# Redesigning a nanobody against a bacterial response regulator

The target was a two-component response regulator from Actinomycetes, possibly a single domain of the full protein. Its binding site was a largely hydrophobic helical surface bordered by an arginine-rich loop.

Target sequence: MIRVLLADDEAMIRAGVAAILSADDDIEVVSEAGDGREAVEQARRTRPDVALVDIRMPRLGGLAAVEEIRGLLPGTGVIMLTTLRRGRLHRARPRR

Starting nanobody (VHH): EVQLVESGGGLVQAGGSLRLSCVASGITLSDSLNAWYRQPPGNERDWVATIFGDLTAYADSVKGRFTVSRDNAKNTLYLQMNSLEPEDTATYYCWDFADQIWGQGTLVTVSS

Predicted complex (target, then binder):
Amino acid sequence: MIRVLLADDEAMIRAGVAAILSADDDIEVVSEAGDGREAVEQARRTRPDVALVDIRMPRLGGLAAVEEIRGLLPGTGVIMLTTLRRGRLHRARPRR
Amino acid sequence: EVQLVESGGGLVQAGGSLRLSCVASGITLSDSLNAWYRQPPGNERDWVATIFGDLTAYADSVKGRFTVSRDNAKNTLYLQMNSLEPEDTATYYCWDFADQIWGQGTLVTVSS
Repeated sequence: MIRVLLADDEAMIRAGVAAILSADDDIEVVSEAGDGREAVEQARRTRPDVALVDIRMPRLGGLAAVEEIRGLLPGTGVIMLTTLRRGRLHRARPRR
Repeated sequence: EVQLVESGGGLVQAGGSLRLSCVASGITLSDSLNAWYRQPPGNERDWVATIFGDLTAYADSVKGRFTVSRDNAKNTLYLQMNSLEPEDTATYYCWDFADQIWGQGTLVTVSS
């Protein structure tokens, strides 16, 4: 089970992504965020395997959120939403 | 030039069917996450359906009535809409997540 944080500031876009991710039995969306600050907070709280982040978010922007999450959670894979392709979430899971 | 162009909208009676098309140019849809959204008159744009490889997902309001599909040879996204209801009246947009672009929209009007 790949645990995913989904961060995108547009609720309608986030709904579509969350729905399609949940259609994959190996994926669970464990938290969602509407801005970069919330993304960092949810990442700390839920410690996902992958953070899927839109760089165009307001407030703490997507790039800044990515940098913070990578610093706080080196075991979490971070993927920009614009680069998402079928199967990438499975490959992005960090190995130990 | 990257473009998405929707077509197939029109006036249809309740219970009828329409097939919408979204032709992409400048990008390849087959590896991308693509979706249909709709904007009813005077309302916000709502998610309708998403396709991602062999996976599809639908909003509850359209499940069992709408089908999203893709023709890779034509680089075209489709939305088959059956059993149309007046509340399906909206401008329908396709969306490509990789390039973060919308099409121009195609109007669907469902009369009672």

Numbering ran sequentially along each chain, not by an antibody scheme. All structures were predicted, and every statement about binding came from assessing those modelled interfaces, with nothing measured.

At the start, the nanobody's framework residues Y37, R45, W47 and W102 covered target M12, I13, G16 and A19. CDR2 gathered around target I20 and reached the loop at L84 to R86, while CDR3 lay against target I13, V17, L81 and T82. Each round applied substitutions to the current lead, initially this starting design.

## Round 1: T50I + F52M + D54R

With T50I + F52M + D54R in CDR2, predicted affinity decreased sharply. Binder T50 and F52 had both rested on target I20, F52 had also met L84, R85 and R86, and binder D54 had formed a salt bridge with R86. The variant could not be placed reliably. An arginine facing another arginine was a plausible cause, although that substitution was not isolated.

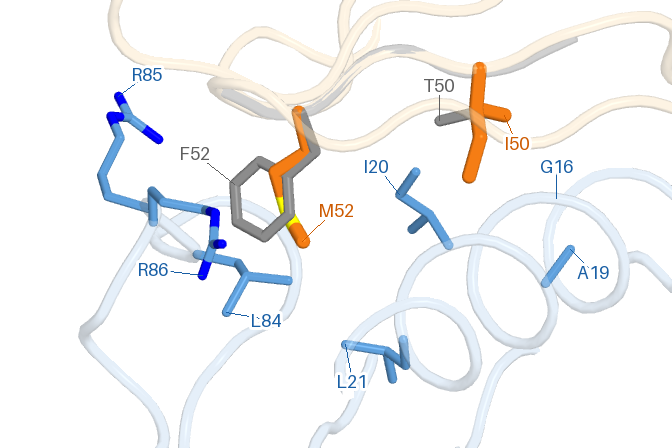
F52M and T50I laid onto the earlier pose near target I20 and L84 to R86, with old side chains gray, new ones orange and target residues blue. Throughout, dashed lines are the polar contacts of just the one model drawn; the text counts only contacts that most of the models share.

## Round 2: T50N + L55W + T56Y

T50N + L55W + T56Y ranked far lower than the starting design. In CDR2, L55 had fitted among target I20, A23, D24 and R86, whereas T56 had only grazed the helix. No dependable pose emerged. A polar amide beside the hydrophobic I20, or crowding by two new aromatic side chains, may have been responsible.

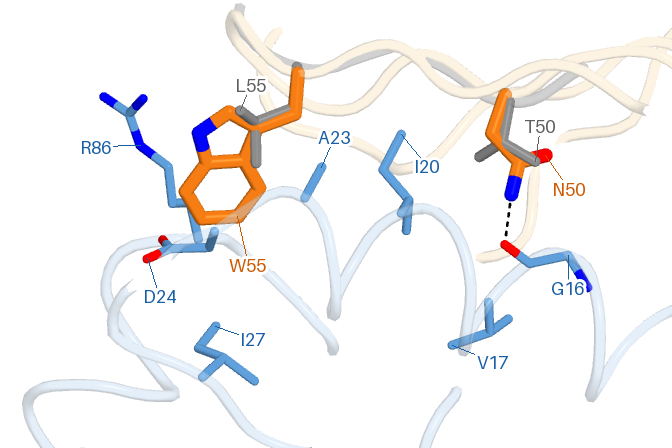
L55W and T50N beside target I20, A23, D24 and R86.

## Round 3: D31S

D31S in CDR1 sent computed binding steeply down. Binder D31 had made a backbone hydrogen bond to target R85, and the serine variant had no well-defined placement. Since serine retains the same backbone groups, that bond did not readily explain the result. Perhaps the negative charge mattered near the target's arginines.

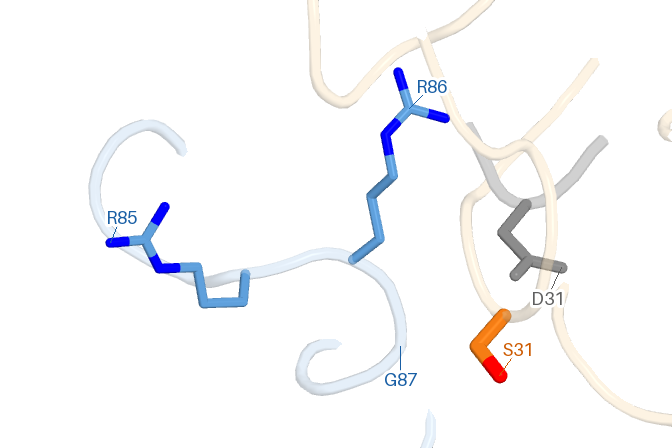
D31S next to target R85, R86 and G87.

## Round 4: T50V + L55N

T50V + L55N weakened the modelled interaction. Both original CDR2 residues had touched target I20, but the new complex was too uncertain to interpret. Valine is close to threonine in shape, so suspicion fell more naturally on the polar asparagine replacing leucine, though either could have contributed.

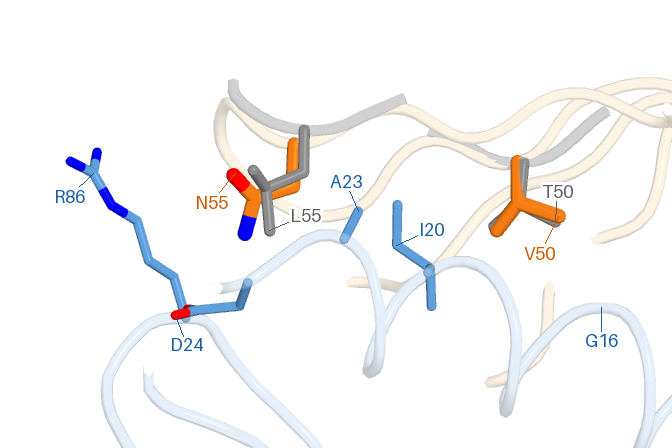
L55N and T50V around target I20, A23 and D24.

## Round 5: T50A + F52M + Q100W

With T50A + F52M + Q100W, predicted affinity increased, and all three substitutions entered the current lead. In CDR3, Q100 had contacted only target T82, whereas tryptophan spread across target D54, R56, L81 and T82. In CDR2, A50 stayed on target I20, and M52 kept I20, L84 and R85 while losing R86.

The broad indole, able to cover both aliphatic groups and arginine, offered the most visible explanation, but the credit could not be divided. F52M had also appeared in round 1, which suggested that its partners there were the problem.

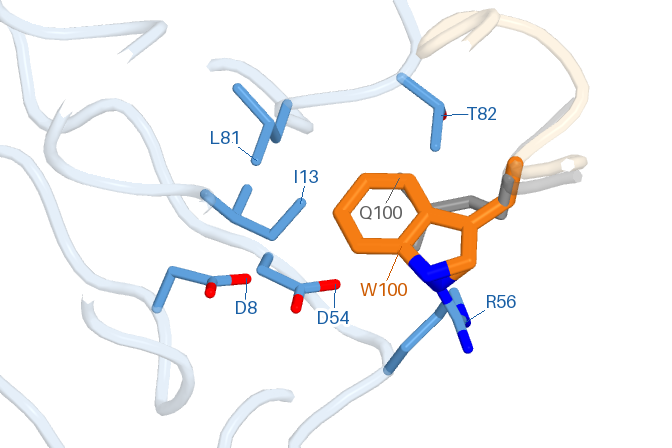
Q100W among target D54, R56, L81 and T82.

## Round 6: D54E + L55D

D54E + L55D was expected to hurt binding badly relative to the new lead. Binder D54 had paired with target R86, and L55 had bridged that arginine and the helix around I20. The variant lacked a trustworthy pose. Glutamate preserved the charge but altered its reach, while aspartate at 55 probably put a carboxylate where a hydrocarbon fitted better.

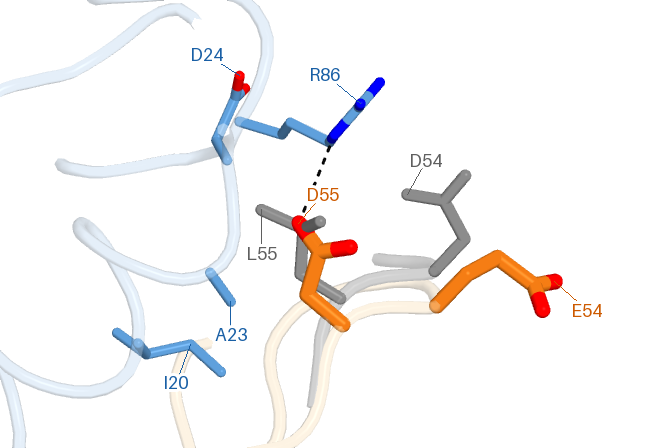
L55D and D54E near target I20, A23, D24 and R86.

## Round 7: W95F

W95F in CDR3 made the modelled interaction much stronger and was carried forward. Both rings sat against target I13. Elsewhere, binder W100 lost its contact with target D54, and W102 its contact with I13, so added contacts could not explain the gain. The smaller ring may have let the surfaces settle together more comfortably while keeping I13 covered.

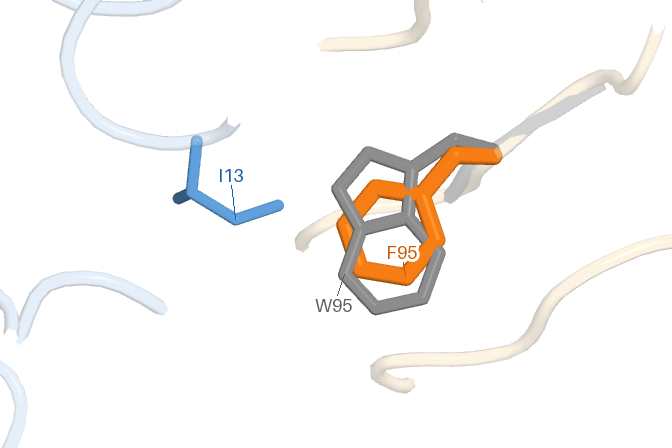
W95F against target I13.

## Round 8: S32I + M52W

S32I + M52W ranked far below the current lead. In CDR1, S32 had only brushed the target loop, and isoleucine now leaned on R85. Tryptophan at binder 52 retained methionine's partners, target I20, L84 and R85, and added L21, I27, R86 and L89. Binder W47 lost target A15, while the two contacts shed in round 7 returned. The wider footprint may have reflected a bulky ring wedged between helix and loop.

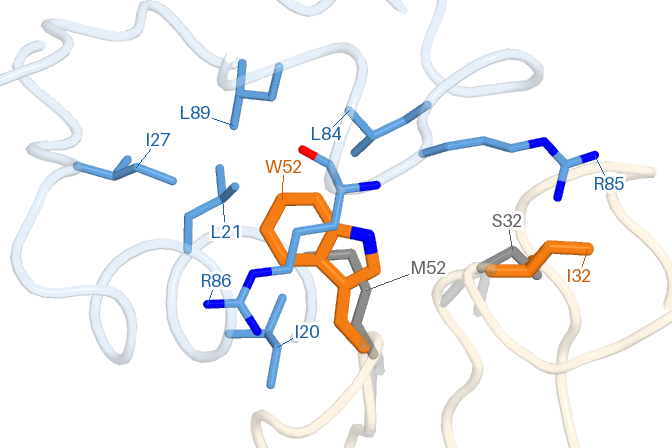
M52W and S32I with target I20, L21, I27, L84 to R86 and L89.

## Round 9: S32K + D54S

After S32K + D54S, computed binding went down. Lysine at binder 32 remained as peripheral as serine had been, but S54 gave up the salt bridge to target R86 and scarcely reached it. Binder W100 also lost target T82. Removing an acid and adding a base probably made the nanobody a poorer electrostatic match for this positive loop.

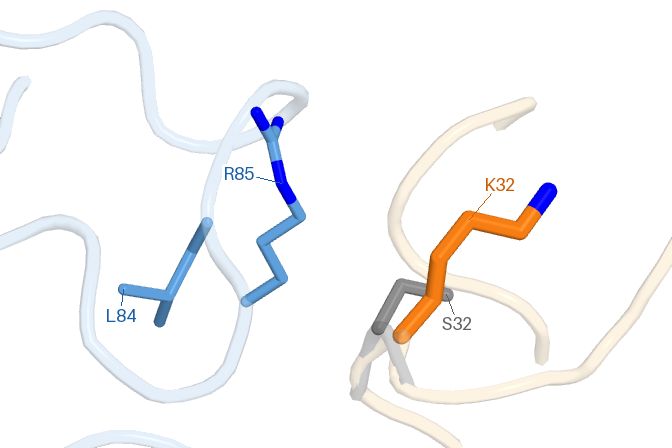
S32K near target L84 and R85.

## Round 10: L55D + F97Y

L55D + F97Y decreased predicted affinity. Aspartate at binder 55 kept only target I20, losing leucine's contacts with A23, D24 and R86, although binder M52 picked up R86. In CDR3, tyrosine met target I13 and V17 just as phenylalanine had. The contacts pointed toward position 55, where an acid could be repelled by target D24, but a cost from the tyrosine hydroxyl remained possible.

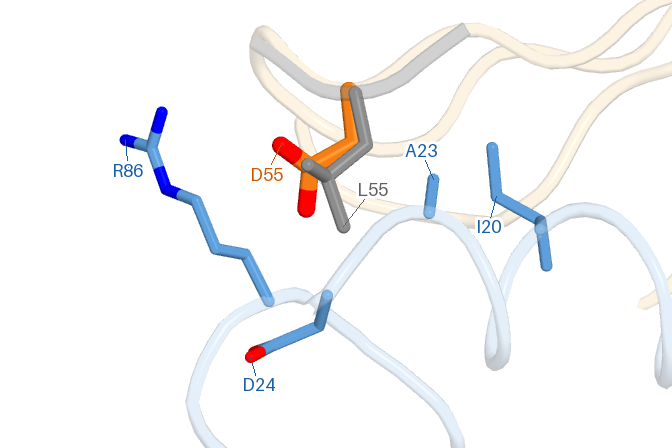
L55D beside target I20, A23, D24 and R86.

## Round 11: I51G + T56G

With I51G + T56G, the modelled interaction became much weaker. Both CDR2 positions were marginal to the interface before and after, and binder D31 even gained a backbone-to-backbone hydrogen bond with target R86. The contacts did not account for the drop. Two glycines may have loosened the loop that presented binder M52, D54 and L55.

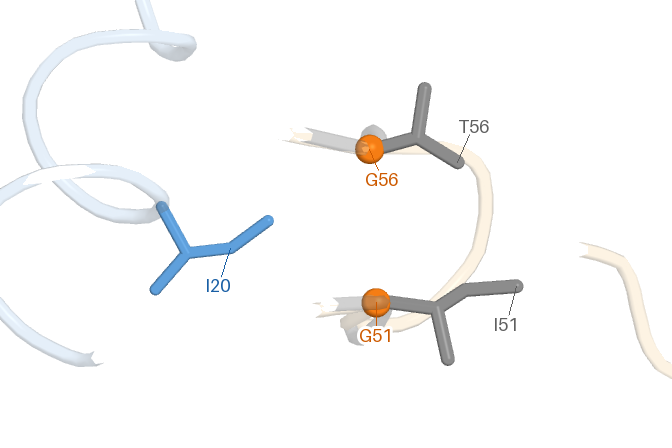
T56G and I51G near target I20.

## Round 12: M52W

M52W by itself drove computed binding sharply down. Tryptophan added target L21 and R86 to methionine's I20, L84 and R85, and the contacts of binder Y37, W100 and W102 shifted as in round 8. This substitution was therefore sufficient for a large loss without S32I. Since the position had accommodated phenylalanine and methionine, the indole's size seemed the likely obstacle.

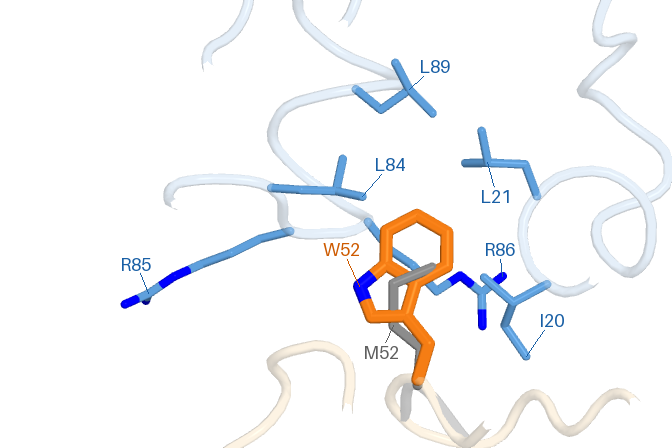
M52W among target I20, L21 and L84 to R86.

## Round 13: F97L + D99F

F97L + D99F in CDR3 ranked higher and became the current lead. Where F97 had touched target I13 and V17, leucine engaged V17, L81 and L84, an aliphatic cluster that plausibly suited its branched shape. Binder Y37, M52 and W100 gained contacts with target I13, R86 and D54, respectively. Position 99 had no consistent target contact as either residue, so any contribution from it was presumably indirect.

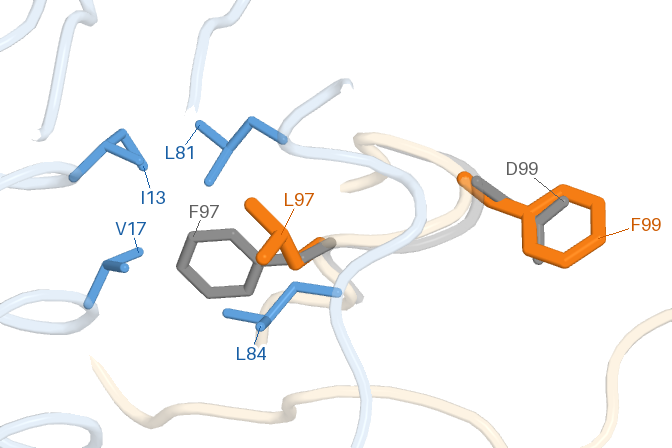
F97L and D99F with target I13, V17, L81 and L84.

## Round 14: L33M + I51Y

L33M + I51Y was expected to help, and both substitutions were kept. In CDR1, methionine preserved leucine's contacts with target V17 and I20 and extended to G16, where the absence of a side chain left room for a flexible partner. Neighbouring binder S32 gained a hydrogen bond to the backbone of target L84. Y51, like isoleucine before it, hardly met target I20. The visible gains thus lay in CDR1, although the tyrosine could have helped indirectly.

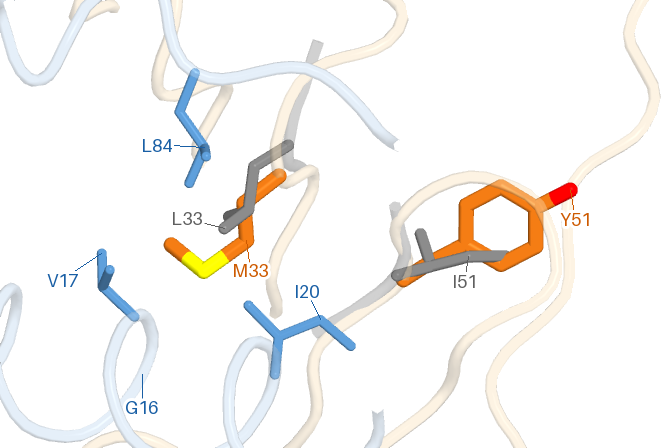
L33M and I51Y near target G16, V17, I20 and L84.

## Round 15: M52W + W100S

M52W + W100S greatly decreased predicted affinity. Binder W52 again reached target L21 and R86 in addition to methionine's partners. S100 formed a hydrogen bond with target R56 but surrendered tryptophan's packing across I13, R56, L81 and T82, and binder Y37 lost its packing on I13. A polar bond probably compensated poorly for that surface, but M52W alone could have explained the decline.

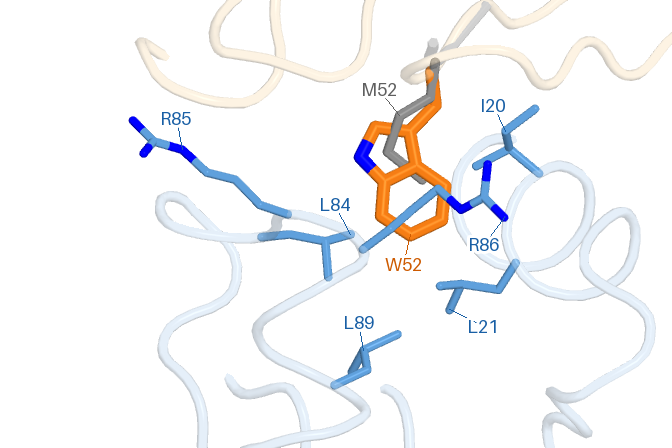
M52W alongside target I20, L21, L84 to R86 and L89.

## Round 16: M52W

M52W, now tried alone on the updated lead, ranked far lower. The indole once more added target L21 and R86, while binder S32 lost its hydrogen bond to the L84 backbone. Together with round 12, this suggested a local problem of fit that the intervening substitutions had not relieved.

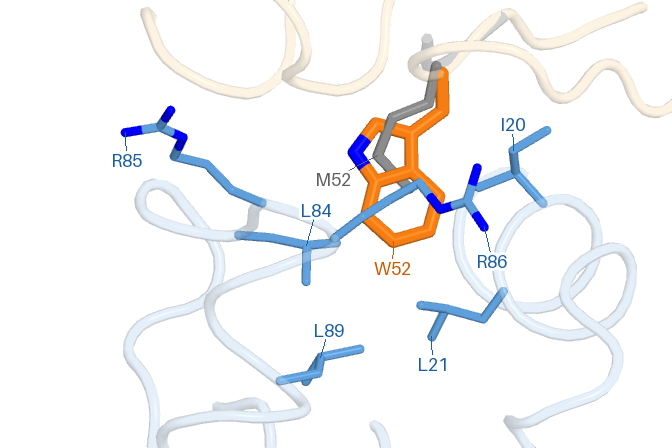
M52W with target I20, L21, L84, R85 and R86.

## Round 17: M33I + A57L

With M33I + A57L, computed binding went down steeply. Binder M33 had covered target G16, V17 and I20, and A57 in CDR2 had sat against A19 and I20. No convincing arrangement was found for the variant. Leucine may have been too large for the alanine's space, or the β-branched isoleucine unable to follow methionine's path along the helix.

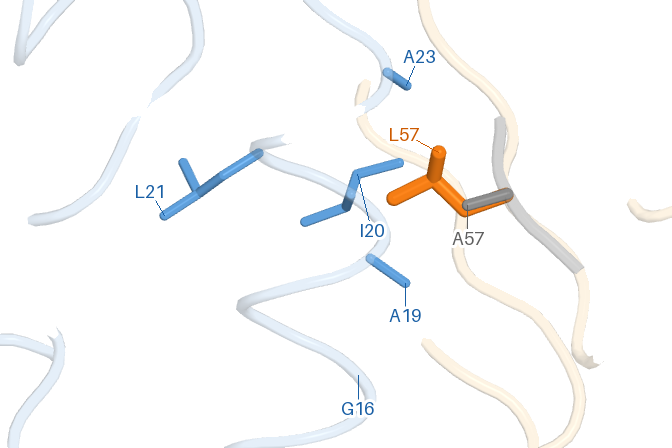
A57L laid onto the earlier pose near target A19, I20 and A23.

## The final design and what the target favored

The best design was the lead from round 14, which ranked far higher than the start and had a confidently predicted interface. It carried L33M + T50A + I51Y + F52M + W95F + F97L + D99F + Q100W.

Final nanobody: EVQLVESGGGLVQAGGSLRLSCVASGITLSDSMNAWYRQPPGNERDWVAAYMGDLTAYADSVKGRFTVSRDNAKNTLYLQMNSLEPEDTATYYCFDLAFWIWGQGTLVTVSS

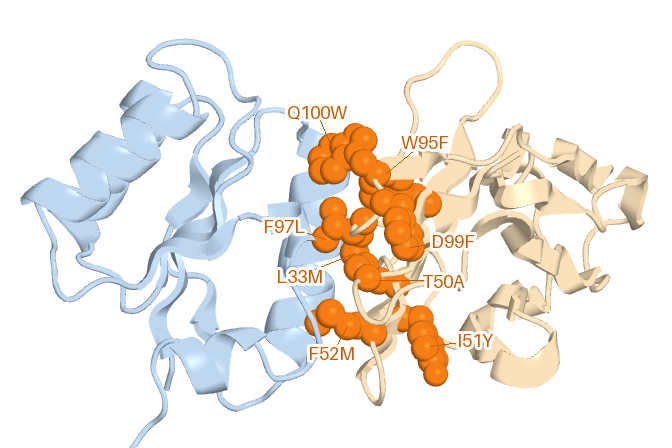
The final complex, with the target pale blue, the binder pale orange and side chains that differ from the start as orange spheres.

The predictions favored moderately sized hydrophobic side chains along the target helix: binder F95 on I13, L97 among V17, L81 and L84, and M33, M52 and L55 around I20, with small alanines at 50 and 57. Framework Y37, R45, W47 and W102 covered the stretch from target M12 to A19. A broad aromatic suited binder position 100, across target R56, L81 and T82. At the basic loop, the preferred designs kept binder D31, the salt bridge from D54 to target R86, and the hydrogen bond from S32 to target L84. Of the retained substitutions, only W95F was tested alone.

The clearest things to avoid, by computed binding, were tryptophan at binder 52 or 95 and serine at 31. Combined substitutions also argued against polar residues at 55, loss of the acid at 54, glycines at 51 and 56, and extra bulk at 57. Overall, the models appeared to favor a side chain that fitted its space over one that simply touched more of the target.